A lysine on the target sat at the edge of the binding site, flanked by acidic side chains from the binder. Beyond it lay a patch of leucine and methionine with a charged rim. The target was a winged helix-turn-helix domain-containing protein from Halobacteria, and its partner was a 76-residue minibinder. Nothing was measured at the bench: all structures and outcomes were computed.

Target sequence: MAHLENVTADELRGLLDEVEGKRPTQRLMLALNYKEESVTQPTLAARYGVSEGTVHNWLARLDRLETEPPEEVLYDQKRGPKPGQSRALSPDQLDRLAAALHDAPTAVGYDATAWTTTLAQRYIAETFDVEYCRRHVRRLMSEAGLSCTTTRTRSVAAGTETDGRRDRVWSATRS

Starting binder: PPPPSPEELARAQERVDRILRKYADESRREGPEDWHQTIEPAYHVLARELLRDPRFTEEQVREMFERSLAKFPPPQ

In silico complex, binder last:
Amino acid sequence: MAHLENVTADELRGLLDEVEGKRPTQRLMLALNYKEESVTQPTLAARYGVSEGTVHNWLARLDRLETEPPEEVLYDQKRGPKPGQSRALSPDQLDRLAAALHDAPTAVGYDATAWTTTLAQRYIAETFDVEYCRRHVRRLMSEAGLSCTTTRTRSVAAGTETDGRRDRVWSATRS
Amino acid sequence: PPPPSPEELARAQERVDRILRKYADESRREGPEDWHQTIEPAYHVLARELLRDPRFTEEQVREMFERSLAKFPPPQ
């Protein structure tokens, strides 16, 4: 799969000049090798002393530069913000979220036919690396133009333990 | 082609120094294996950048790196 198609080598060089820390610098240098050399990902893995999976993950992380602020992409986030300090999604990230929510979850690789609050929460955490509470996720889904219905997540035969738990199902109400 | 001016050489040296400094403090704390895995790829990137200008030679780029490494030496 191709990477960094919407991120130029000049943009990467500019970030290299500004970034602090070893790991962000390594990611940018690997990205420059990828963009400017005819080099394979296994060769990059050997060159940087990392697994091929790590190379893939670094390139995929840097693809986010198209839509996310560099400081959120380039630096490791080992813990979430403190309570009450959750990072807000950028306008571009909100647009990406809305587009994903208007397609089926299978379009982004989930084995589900409809978005639920739980699934959207997972998507946001996996895609944008930010944890929101379920109430905030429901608000984002409403703002994206989806309507919520209550659904059961289990068959009626096993319903007693889960009757009090509902996972809201979301769908687009209008175009 | 005419060689790079002293100003152009100084700017190139400053860029090499700036990039290597970003590694040096953290890599020094983490040990020599980590330093080599960081600095060697940095040479690949910076040499490729500088050698796009045909007035720069591989020897000049190597010398710039050696001067920078003297300022930010590898950990023991």

Each variant was built on the best design so far, which we'll call the reference, and compared with it.

## Variant 1: R15W/Y23S/E26Y/T38E

The binder with R15W/Y23S/E26Y/T38E was predicted to bind less avidly than the starting reference. Originally, binder R15 formed a salt bridge with target D17, Y23 and E26 lay against target K22, and T38 hydrogen-bonded to target Q26. The variant could not be placed reliably, so its contacts offered no explanation.

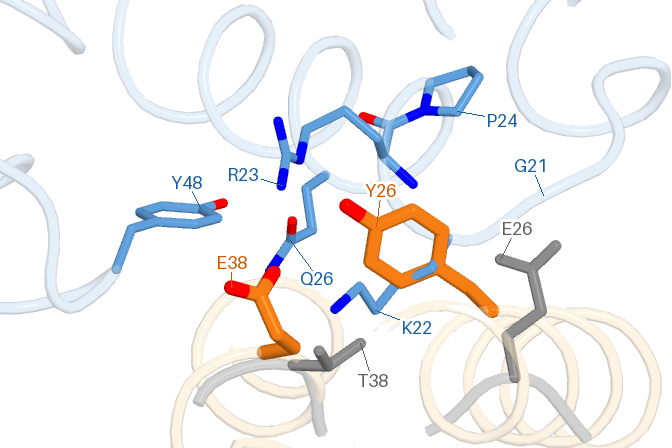
T38E and E26Y overlaid on the earlier pose near target G21, K22 and Q26, with old side chains gray, new ones orange and target residues blue. Only one of the repeated predictions is pictured each time, with dashes for its possible hydrogen bonds; a bond that most other predictions lack is treated as absent in the text.

## Variant 2: R48A

Introduced into this binder, R48A was neutral for predicted binding. The arginine had touched target E36 and E37 and hydrogen-bonded to the E36 backbone. Alanine hardly reached either, suggesting that those contacts added little here.

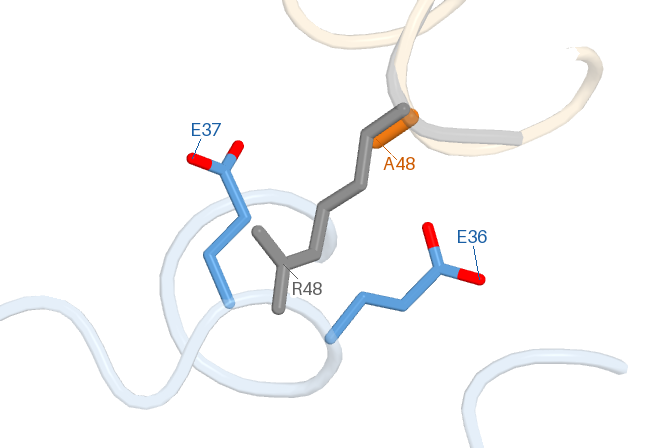
R48A beside target E36 and E37.

## Variant 3: A42R

For A42R, the computed verdict was a loss. Binder A42, on helix 2, had rested against target M29. No dependable pose emerged with arginine, but a long, charged side chain plausibly fitted poorly against that nonpolar surface.

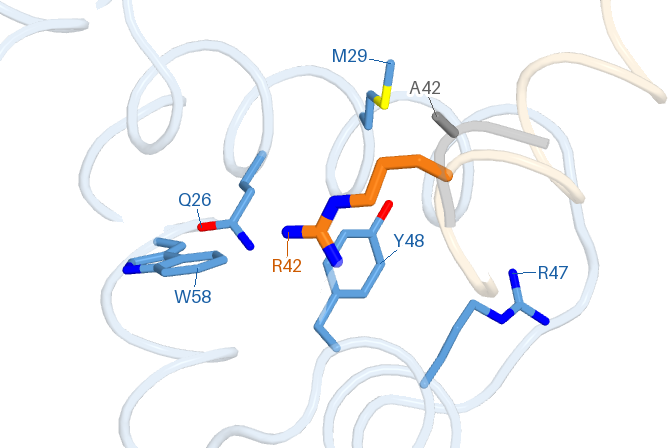
A42R overlaid on the earlier pose near target Q26, M29 and Y48.

## Variant 4: E30R

With E30R in place, the binder appeared to match the reference in predicted binding. A salt bridge from helix 1 to target K22 became a pairing of like charges. New contacts elsewhere with target K22, T25 and Q26 may have compensated. The starting design remained the reference.

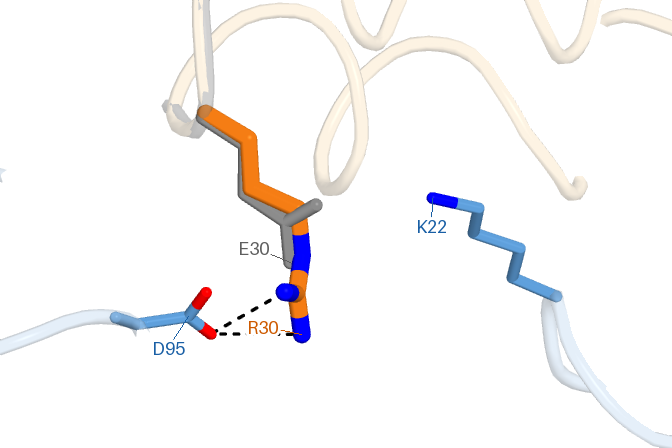
E30R near target K22.

## Variant 5: Y23L

The binder with Y23L was expected to bind far more avidly, and it became the reference. On helix 1, leucine met the same target residues as tyrosine: K22, T25 and M29. Perhaps the smaller, wholly nonpolar side chain fitted them better, though its contacts alone did not explain the gain. Elsewhere, binder R48 gained a salt bridge to target E37, and binder Q37 a hydrogen bond to the backbone of target G49.

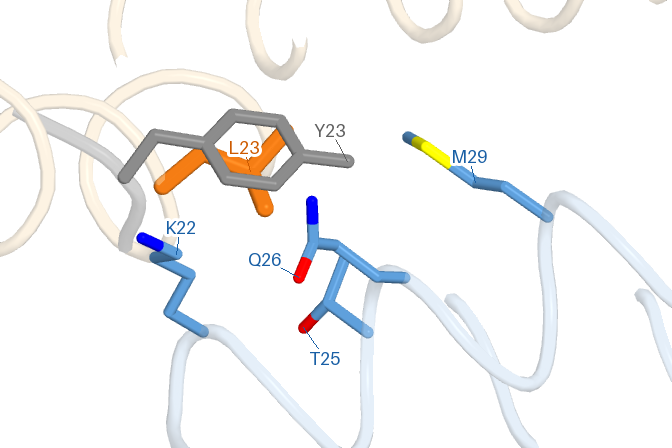
Y23L among target K22, T25, Q26 and M29.

## Variant 6: R15D/E33W/R48E/R52E

Introducing R15D/E33W/R48E/R52E was a large setback for modelled binding. Salt bridges to target D17 and E37 disappeared, and binder E48 and E52 faced like charges at target E37 and E36. Binder W33 reached target K22, but the pose shifted and binder L23 left target K22 and M29. Repulsion from the acidic rim may have contributed.

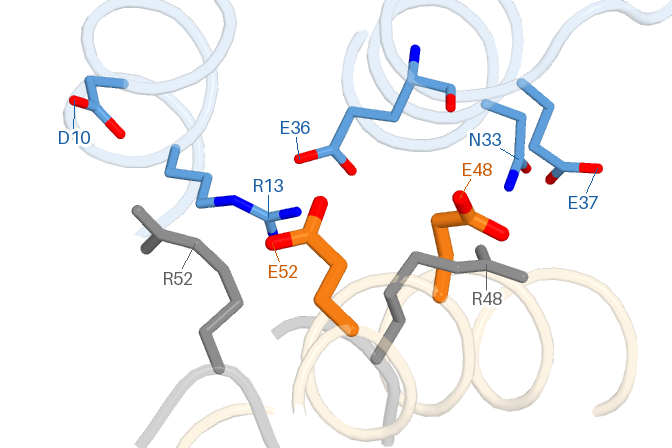
R48E and R52E near target R13, E36 and E37.

## Variant 7: P41L

The prediction for P41L came back as a loss. Proline, on helix 2, had leaned on target R47 and Y48, whereas leucine kept only Y48. The larger side chain may have fitted awkwardly, despite new hydrogen bonds from binder S27 and H44.

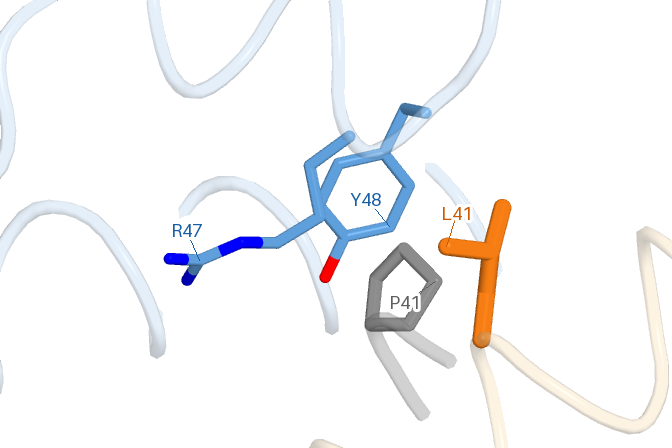
P41L beside target R47 and Y48.

## Variant 8: E26W/S27E/Q37K/H44E

With E26W/S27E/Q37K/H44E in place, the binder was predicted to fall far short of the reference. Binder W26 and K37 lacked their predecessors' hydrogen bonds to the backbone of target K22 and G49, and E44 made no lasting contact. Salt bridges to target K22 and R13 also vanished, as did binder L23's contact with target M29. No single mutation could be blamed.

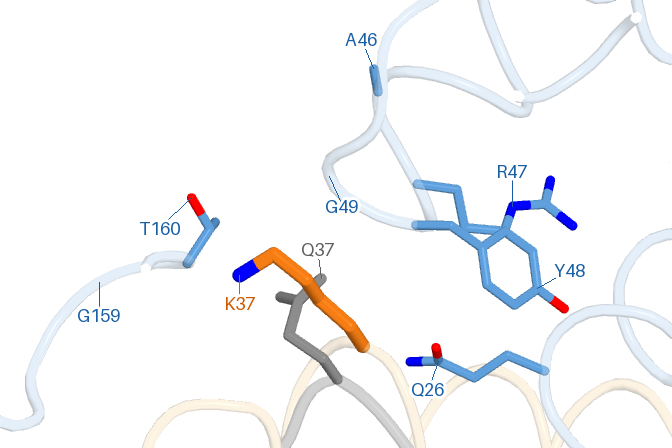
Q37K near target R47, Y48 and G49.

## Variant 9: I19V

The binder with I19V was expected to bind less avidly than the reference. Isoleucine, on helix 1, had nestled against target L16, but valine only grazed target T25. Being one carbon smaller apparently left it short of its hydrophobic partner.

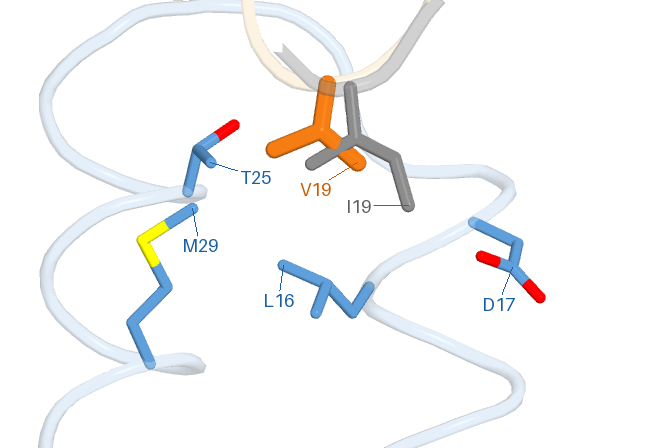
I19V near target L16 and T25.

## Variant 10: Q76H

Q76H was a neutral change for computed binding and was not kept. Neither side chain at the binder's C-terminus engaged the target consistently, which probably explained the indifference, although some contacts shifted elsewhere.

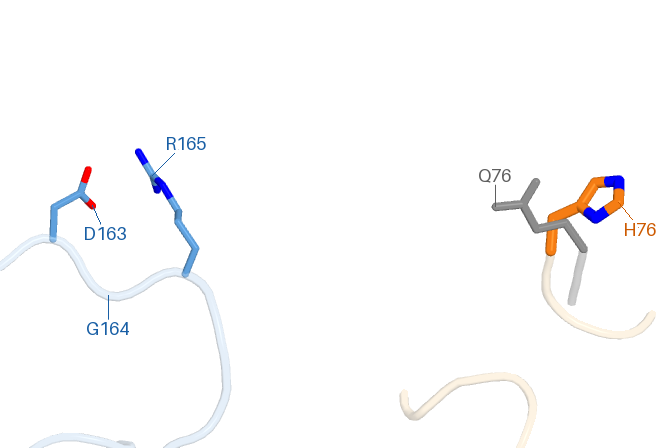
Q76H with target D163, G164 and R165.

## Variant 11: V45F

For V45F, the predicted verdict was a gain, and it joined Y23L in the reference. Valine, on helix 2, had touched only target M29, while phenylalanine spanned L16, M29 and L32. The ring probably covered this hydrophobic patch more fully, even though binder A42 lost contact with it.

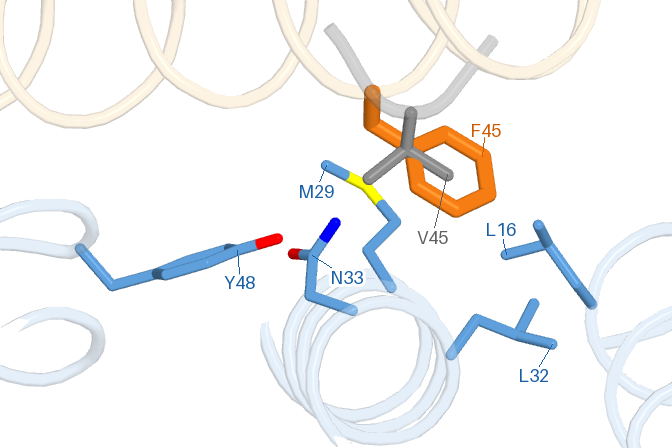
V45F among target L16, M29 and L32.

## Variant 12: E30Q/D34A/Q37T/P41A

With E30Q/D34A/Q37T/P41A in place, the binder was predicted to outbind the reference, and all four mutations were carried forward. Target K22 traded salt bridges with binder E30 and D34 for hydrogen bonds with Q30, S27 and T38. Binder T37 settled against target Y48, which Q37 had only brushed, and A41 preserved proline's contacts with target R47 and Y48. Neutral polar partners seemed adequate for the lysine, but no mutation could be credited individually.

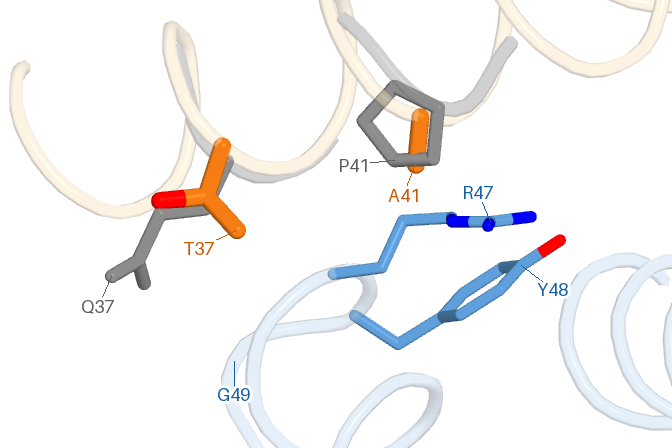
P41A and Q37T beside target R47, Y48 and G49.

## Variant 13: A34N/A41P/F45V/S68A

The binder with A34N/A41P/F45V/S68A was expected to bind far less avidly than the reference. Binder N34 gained a hydrogen bond to target K22, P41 kept alanine's partners, and position 68 stayed off the interface. Binder V45 retained target M29 but lost L16 and L32. Given the isolated V45F result, that reversal probably accounted for part of the drop.

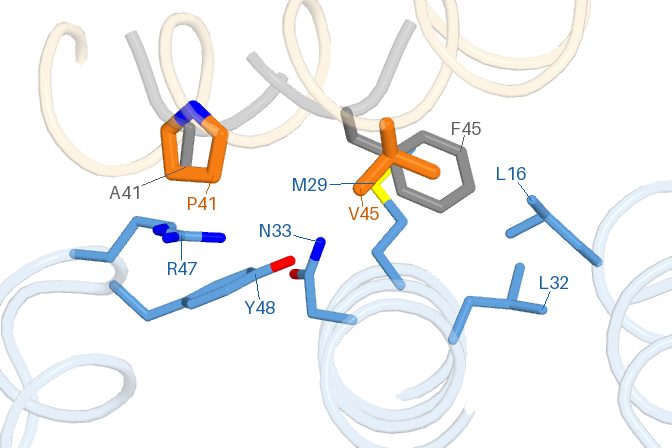
F45V and A41P near target L16, M29, L32, R47 and Y48.

## Variant 14: K22R/L23I/T37R/R52Q

Introduced together, K22R/L23I/T37R/R52Q set predicted binding back. Binder R22 kept the hydrogen bonds to the backbone of target L16, D17 and V19, R37 spread across target R47 to G49, and Q52 removed a like charge near target R13. However, binder I23 missed target M29, and binder T38 let go of target K22. Either loss might have mattered.

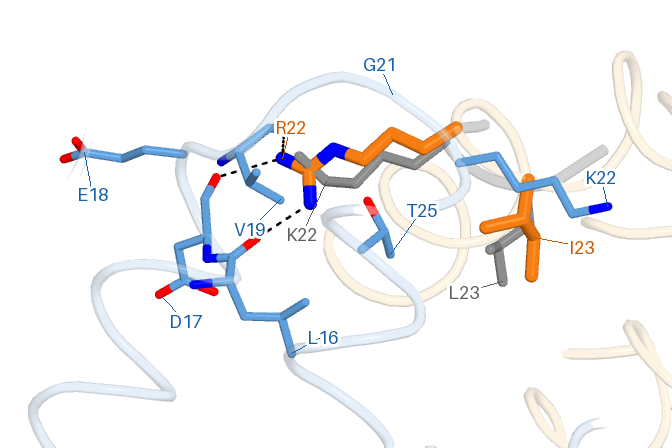
Binder K22R and L23I near target L16, D17, V19, K22 and T25.

## Variant 15: E26Y/T38E/E49W/R52D

For E26Y/T38E/E49W/R52D, the computed verdict was a heavy loss. Binder E38 formed a salt bridge with target K22, but in a shifted pose Y26 only skimmed that lysine and Q30 lost its hydrogen bond to it. Binder W49 lay against target R13 without glutamate's salt bridge, and D52 found no stable partner. These effects could not be separated.

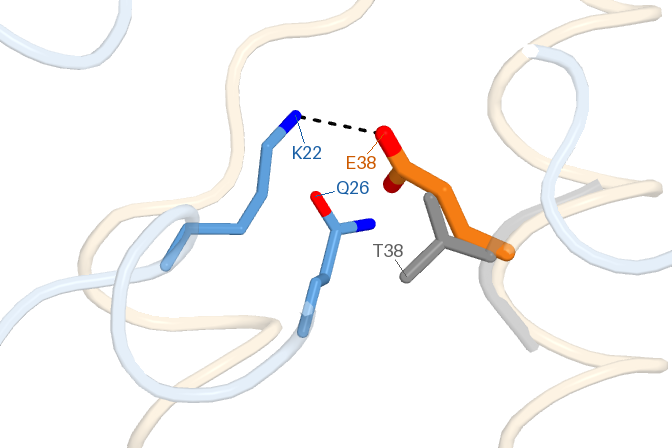
T38E near target K22 and Q26.

## What this target wanted

The best design was variant 12, carrying Y23L/E30Q/D34A/Q37T/P41A/V45F. It was predicted to bind far better than the start, with a confidently modelled interface.

Final binder: PPPPSPEELARAQERVDRILRKLADESRRQGPEAWHTTIEAAYHFLARELLRDPRFTEEQVREMFERSLAKFPPPQ

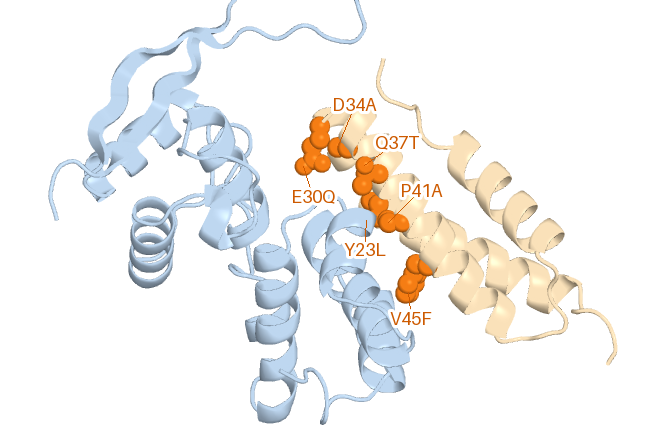
The final complex, with the target pale blue, the binder pale orange and side chains that differ from the start as orange spheres.

So what should we take away? The predictions favored well-fitted hydrophobic side chains over target L16, M29 and L32: isoleucine at binder position 19, leucine at 23 and phenylalanine at 45, each supported by a single mutation. They also favored compact residues at binder positions 41 and 42.

Around that core, the evidence was less direct. The favored design offered target K22 neutral hydrogen-bond partners at binder positions 27, 30 and 38, while the binder's own K22 engaged the target backbone. Binder E49 paired with target R13, and binder R48 with target E37, although R48 had been dispensable in the starting design.

The predictions argued against shrinking binder positions 19 or 45, and against leucine at 41 or arginine at 42. More tentatively, since those mutations came in a group, they discouraged placing acidic side chains opposite target D17, E36 and E37.